# Mutations in a minibinder against a Malassezia PRELI/MSF1 domain-containing protein

The target was a PRELI/MSF1 domain-containing protein from Malassezia.

Target sequence: MTRSFATSTLFPYPFPQVAQAIWFKYPNPYAEHVCSIDVLDHSVCPRTGIVSVERLISLNQNIPSWAKRLIGIGDSFFAFEQIQFHPQRNYVEMHTVNLSHRELFQMNEDITYAPDRDETRYDQAAHIQFLGLGHRPNALVSSAVTKIEDAALTRFRENAKRGRWGFMHVLKALYDCPDA

Starting binder sequence: EDEEERELKRSFREAFDELLSGFENSTSWSDKFPYLTALLRLVRFFMKELAKVRRRQRRRSGGRGS

Co-folded model of the target and the binder:
């Protein structure tokens, strides 16, 4: 079963400022649990100038200890992020997938930043595919799976909104001059 | 209907409701993934245990059949 959502909004900052701010997206008050971001690869295409970056994002988790035993070894969750800066088109695209627990679900988040006059257009789409919960649930299992899928879509939509708020906080910190 | 099956279902509902509540009340991006994983694995675990219980029920009932 696949669930998806998409949103579009404007950041009230010019594209070059927003593109630069992407590197300062963490930490912010809405993402305090991000443990680390590690650059795995960085390359520049000499013909096009496209900058490609691959990052590993580590997240620390706070869930009840009995639930940790259920999910198994390791408290860290890993996600993989690919960023491409397109200088000729003034365009940034970001693609994020979970590396942890891909046998259970596969989440894909696609974000683009593009100039819109003297502001920046932000487009975000996410897709969540659930695996291994097959074609033959009984009534109790069927109800539980439906609740999981509905709650997941709600939680991911809300967290995407919080992510936008966190990035707005970063933009304000970088470009709004609190010190005179 | 079996007492063993009823107890398994009760235990599942209690664990599921606690995890679902944690998932729905998570305030961070990263907390949702472990709760989601736990919920999905709990459902798979329940399906396996229910199948075991129902196999035991059939063996007990089948042993009385003519």

All structures and outcomes described here were predicted by computation, and none was measured in an experiment.

## Round 1: F16Y+L19W+S30T+R41Q

F16Y+L19W+S30T+R41Q came out far behind the starting design, the first baseline, in the prediction. Binder R41, in helix 2, had formed a salt bridge with target E103 and a hydrogen bond to the backbone of target I71. In helix 1, F16 had rested on target A144, K147 and I148, and L19 on target W66. The variant could not be placed reliably, leaving the cause unresolved.

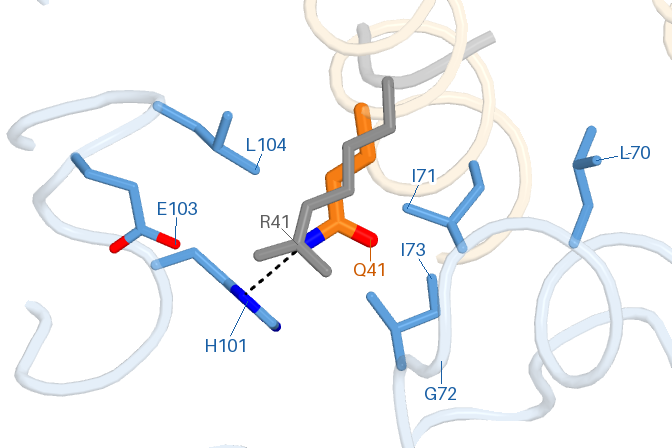
R41Q near target I71, E103 and L104, with the old side chain gray, the new one orange and target residues blue. In every panel, a dashed line is a polar contact in that particular model; the description keeps to bonds found in a majority of the models.

## Round 2: K9F+E18K+R41Y+L42K

K9F+E18K+R41Y+L42K was computed to be strongly unfavorable. Binder Y41 hydrogen-bonded to target H101 and E103 but, being uncharged, could not keep the salt bridge. Binder K18 lost target W66, F9 shifted from target L140 to N138, and position 42 still had no stable partner.

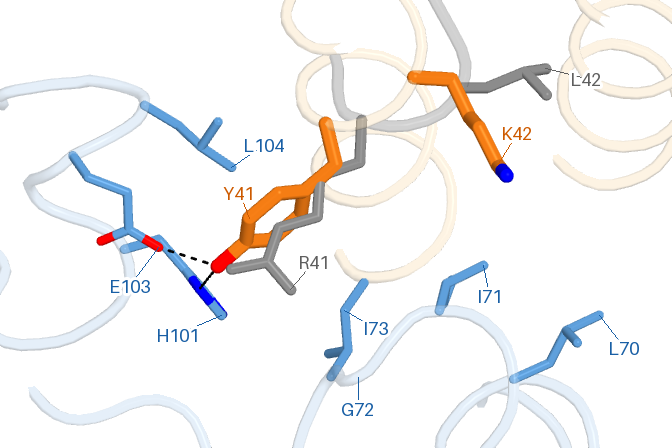
R41Y and L42K, with target I71, H101, E103 and L104.

## Round 3: E18D+F23M+E24T+R44W

The prediction put E18D+F23M+E24T+R44W far behind the baseline. Binder R44 had hydrogen-bonded to the target backbone at E103 and L131, whereas tryptophan lay against target G132 and L133. Binder positions 18 and 24 lost hydrogen bonds to target W66 and R155, respectively, while M23 kept the phenylalanine's partners. The polar losses may have added up.

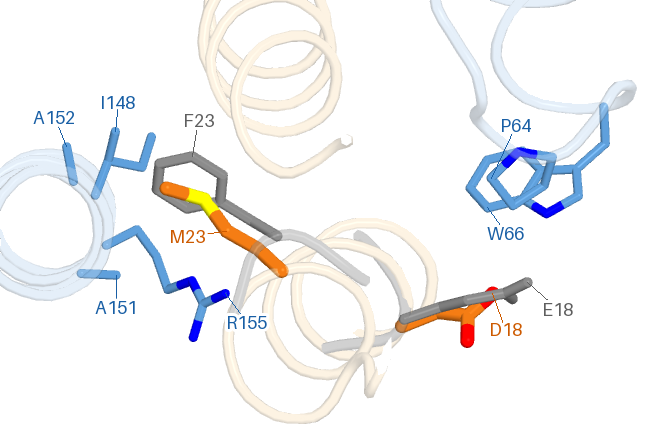
F23M and E18D, with target W66, A151, A152 and R155.

## Round 4: F23L+S30G+P34Q

F23L+S30G+P34Q came out about level in the prediction and was not retained. Binder L23 still met target A151 and R155, and Q34 added target I71 to proline's partners, Q61 and I63. Glycine gave up the hydrogen bonds from binder S30 to target H33 and N60, suggesting that these were dispensable.

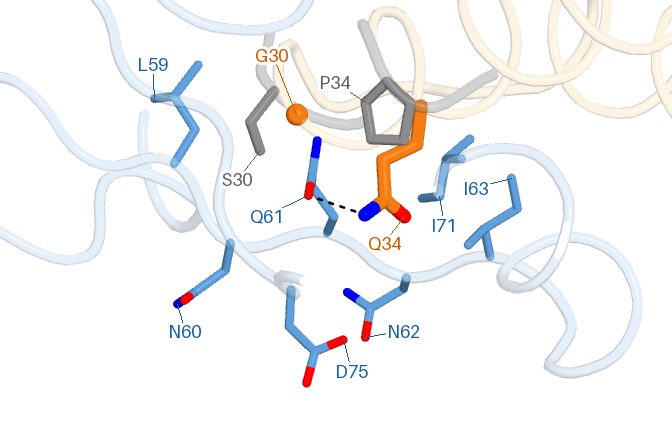
P34Q and S30G, with target N60, Q61, I63 and I71.

## Round 5: F12L+K32M+L36N+L42F

F12L+K32M+L36N+L42F was computed to be highly unfavorable, and no dependable pose emerged. Binder L36 had sat among target F105, F130 and F156. A polar amide would plausibly suit that aromatic pocket poorly, although shrinking binder F12, which had covered target L140 and A144, could also have contributed.

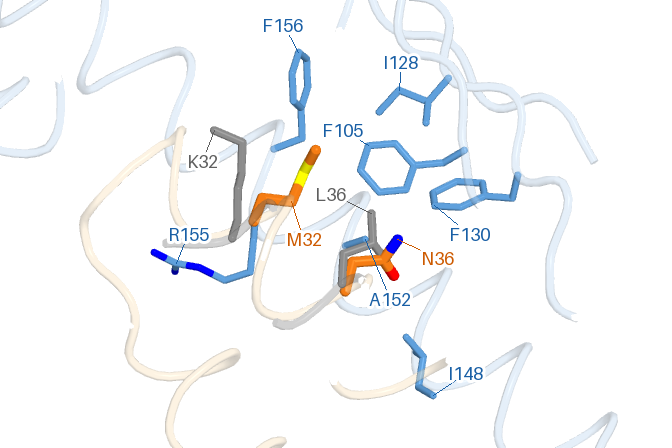
L36N and K32M, with target F105, F130 and F156.

## Round 6: F33L+A38S+L42A

With F33L+A38S+L42A, the design fell far behind in the prediction. Binder F33 had reached target L59, F77, F105, M107 and F156, but leucine reached only F77 and F105. Binder S38 and A42 merely grazed target I71, so an underfilled hydrophobic pocket seemed the likeliest explanation.

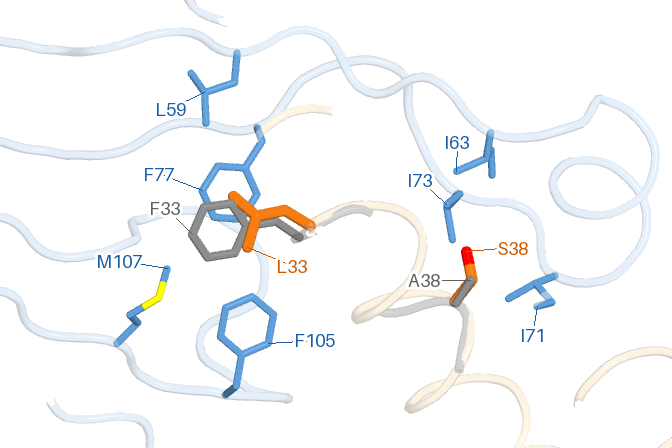
F33L and A38S, with target L59, I71, F77, F105 and M107.

## Round 7: F33Y+A38V+L40K+L42M

The computed effect of F33Y+A38V+L40K+L42M was strongly unfavorable. Binder L40 had nestled against target L104, F130 and I148, where a lysine's charge would be costly to bury. The hydroxyl added at binder position 33 might likewise have suited its pocket poorly. Without a reliable pose, neither idea could be checked.

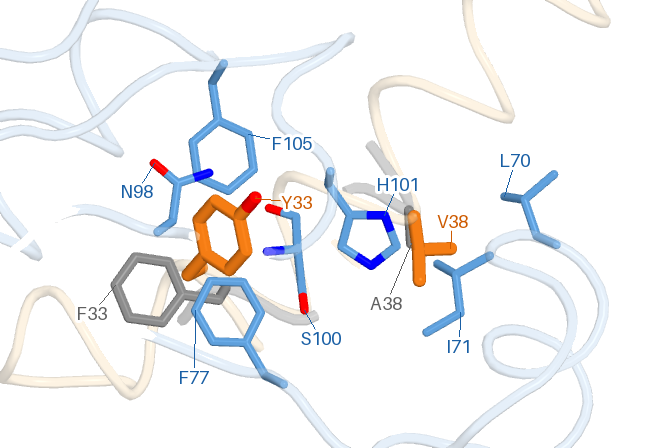
F33Y and A38V laid onto the earlier design's pose, with target I71, F77, H101 and F105.

## Round 8: E18K+S28N+A38R+R54Y

E18K+S28N+A38R+R54Y came out far behind in the prediction. Binder R38 gained packing against target A67 and I71, but K18 lost target W66, N28 only brushed target H33, and Y54 stayed peripheral. Unmutated binder F33 and L36 both lost target F156, hinting that helix 2 sat less snugly.

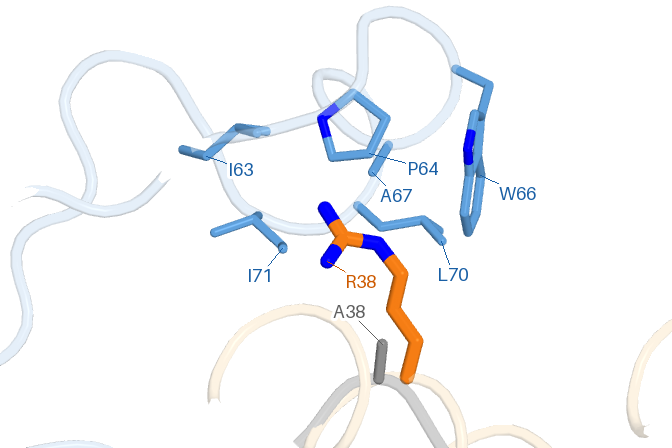
A38R beside target W66, A67 and I71.

## Round 9: A15M+E24Q+F33L+A38E

A15M+E24Q+F33L+A38E was computed to be unfavorable by a wide margin. Binder M15 kept target W66 and E38 met target I71, while position 24 lost its backbone hydrogen bond to target R155. Binder L33 retained only target F77, again suggesting that leucine was too small for this pocket.

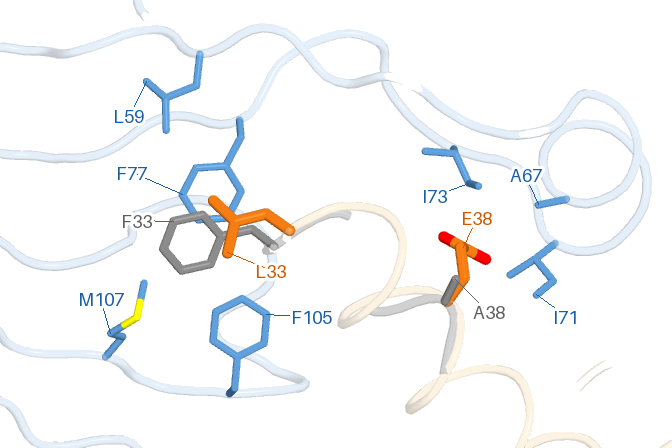
F33L and A38E, with target I71, F77, F105 and M107.

## Round 10: A15G+P34I+L36F

In the prediction, A15G+P34I+L36F finished far behind. Binder G15 lost target W66, while I34 kept proline's partners. The larger F36 gained target I128, I148 and A152 but lost F156, and binder F33 and T37 lost target L59 and L104, respectively. The ring may have displaced its neighbors, and glycine may have destabilized helix 1.

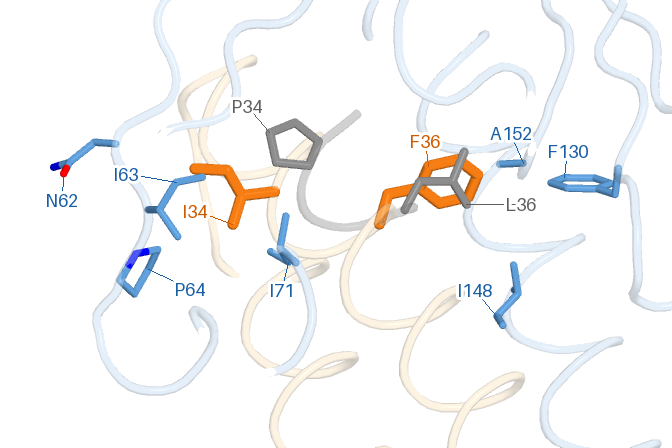
L36F and P34I, with target I63, F130, I148 and A152.

## Round 11: F23Y+F33L+F46E

F23Y+F33L+F46E was computed to be unfavorable. Binder Y23 gained a hydrogen bond to the backbone of target A151 but left A152 and R155. Binder L33 again held only target F77, and E46 largely abandoned target L140 and V141. The lost nonpolar packing probably outweighed the new bond.

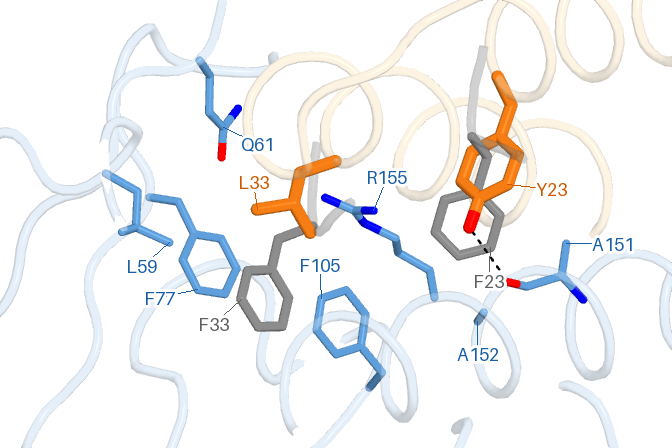
F33L and F23Y, with target F77, F105, A151 and R155.

## Round 12: F23L+S28A+L42A+F46M

F23L+S28A+L42A+F46M came out behind in the prediction. Binder L23 preserved the contacts at its position, but A28, in the loop, left target H33. Binder M46 only skimmed target L140, where phenylalanine had covered both L140 and V141. As in round 11, this was consistent with a preference for a ring at binder position 46.

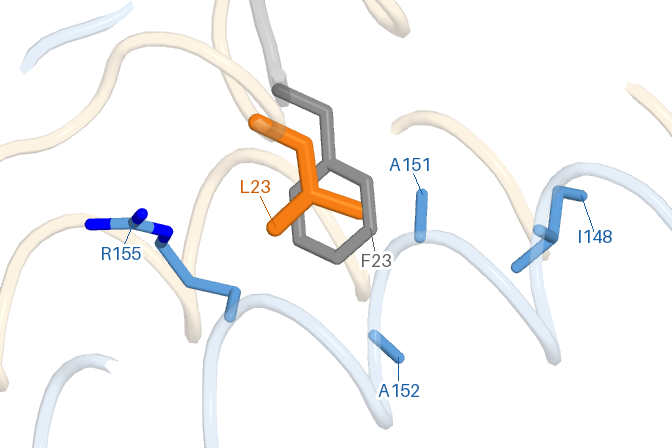
F23L beside target I148, A151, A152 and R155.

## Round 13: E24Q+S26A+W29A+S30G

E24Q+S26A+W29A+S30G came out ahead in the prediction and became the baseline. At the start of helix 2, binder W29 had leaned on target N159. Alanine kept that contact, added a backbone hydrogen bond to it and reached target H33. Binder A26 retained the backbone bond to target R155, while Q24 and G30 made only glancing contacts. Smaller residues may have let the turn between the helices settle closer, though no mutation was tested alone.

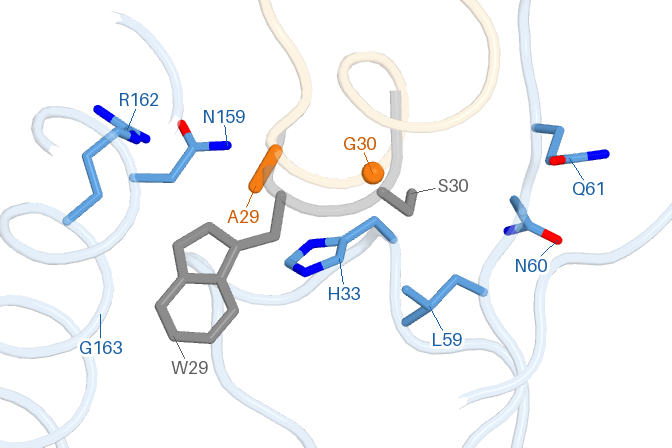
W29A and S30G, with target H33, L59, N60 and N159.

## Round 14: L20I+F23L+A29W+R41K

Against the new baseline, L20I+F23L+A29W+R41K was computed to be roughly neutral and was not kept. Binder K41 lost the salt bridge to target E103 but preserved the bond to the I71 backbone, suggesting that the bridge was not essential. Binder I20 moved from target K147 to I148 and A151. The restored W29 lay on target L59, so bulk at that position appeared tolerable.

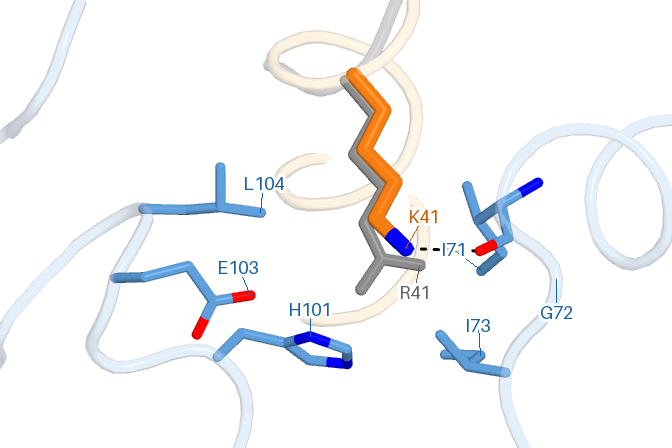
R41K beside target I71, E103 and L104.

## Round 15: F16V+L40F+R44W

The prediction placed F16V+L40F+R44W far behind. Binder V16 no longer reached target A144, K147 or I148, and F40 lost target L104 and F105. Binder W44 again forfeited arginine's hydrogen bonds to the target backbone. Both helices gave up contacts, so the cost could not be assigned to one site.

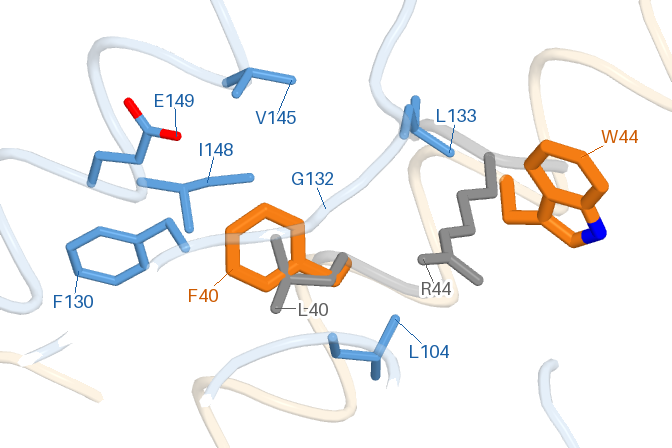
L40F and R44W, with target L104, F130, L133 and I148.

## Round 16: F23L+D31A+K32F

F23L+D31A+K32F was computed to be favorable and was carried forward as the baseline. Binder K32 had lain along target R155, F156 and N159, whereas phenylalanine met M107, A152, R155 and F156. Binder A31 gave up hydrogen bonds to target N62, L23 kept target A151 and A152, and the loop gained backbone bonds to target N159 and R162. A ring plausibly suited this largely nonpolar site better than a positive charge beside an arginine, although K32F was not isolated.

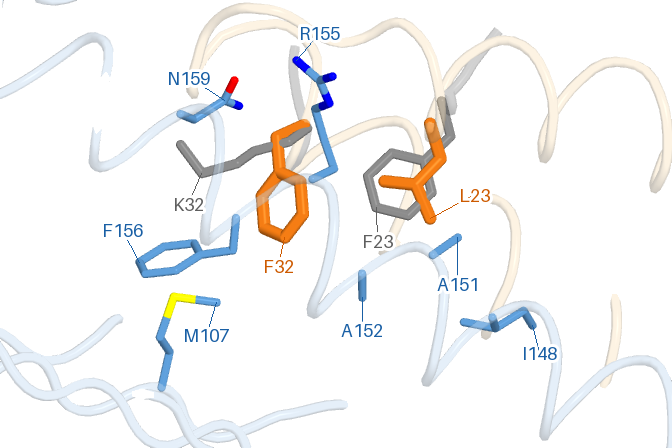
K32F and F23L, with target M107, A152, R155 and F156.

## Round 17: E18R+A29F+R44N

E18R+A29F+R44N made little difference in the prediction, and the baseline stood. Binder R18 still touched target W66, and F29 exchanged target H33 for F156 and N159. Binder N44 lost the hydrogen bonds to target E103 and L131, so their loss alone probably did not explain the earlier R44W results.

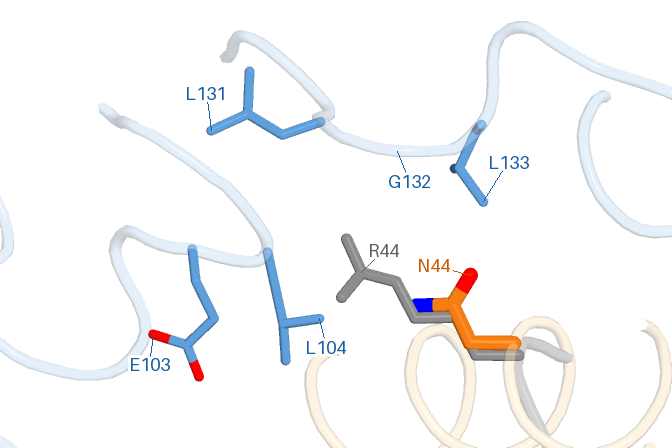
R44N beside target E103, L104, L131 and L133.

## Round 18: A29V+P34T+L40A+V43M

A29V+P34T+L40A+V43M was computed to be unfavorable. Binder M43 made fuller contact with target L133, V141, A144 and I148, T34 hydrogen-bonded to target Q61, and V29 stayed on target H33. However, binder A40 kept only target L104, and T27 lost target R162. The gains apparently did not offset these losses.

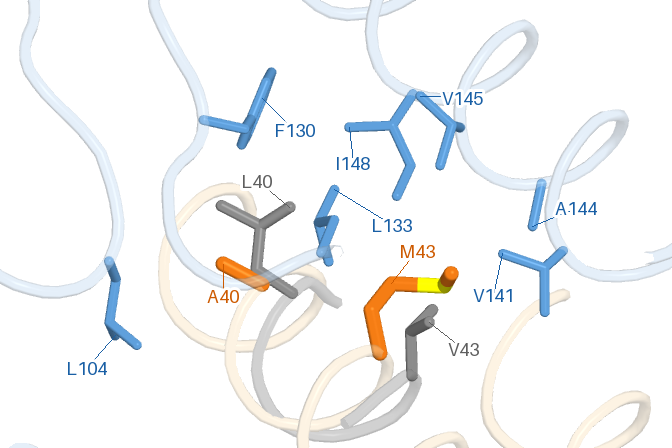
V43M and L40A, with target L104, F130, L133, V141 and I148.

## The final design

The best design came from round 16 and carried F23L+E24Q+S26A+W29A+S30G+D31A+K32F. It came out far ahead of the start in the prediction, with a confidently modelled interface.

Final binder sequence: EDEEERELKRSFREAFDELLSGLQNATSAGAFFPYLTALLRLVRFFMKELAKVRRRQRRRSGGRGS

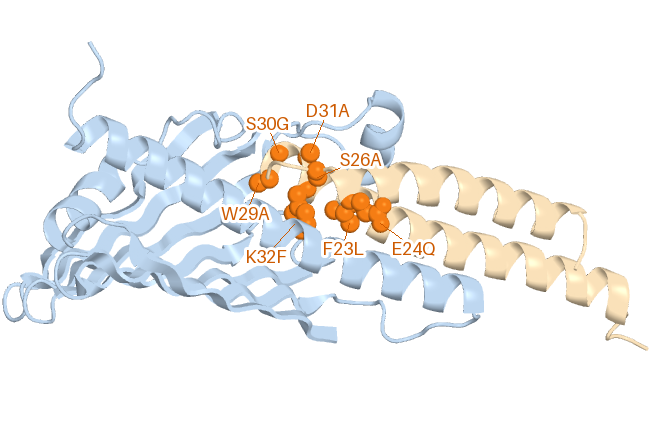
The final complex, with the target pale blue, the binder pale orange and side chains that differ from the start as orange spheres.

## What the predictions favored

The predictions favored a hydrophobic face on binder helix 2, with phenylalanine at 32 and 33 and leucine at 36 and 40, set against target F77, F105, M107, F130 and F156. Binder F12, F16 and F46 extended this face over the target helix from L140 to I148. A long, positively charged residue suited binder position 41, where it could reach the backbone of target I71. Around the turn, small residues and backbone hydrogen bonds to target R155, N159 and R162 accompanied the gains, while binder positions 18, 23, 29, 34 and 44 accepted some substitutions.

Because mutations always came in groups, the preferences at single positions remained inferences. The changes to avoid in the binder appeared to be shrinking F16 or F33, removing the ring of F46, making L36 or L40 polar or aromatic, truncating L40, neutralizing position 41 and placing tryptophan at 44.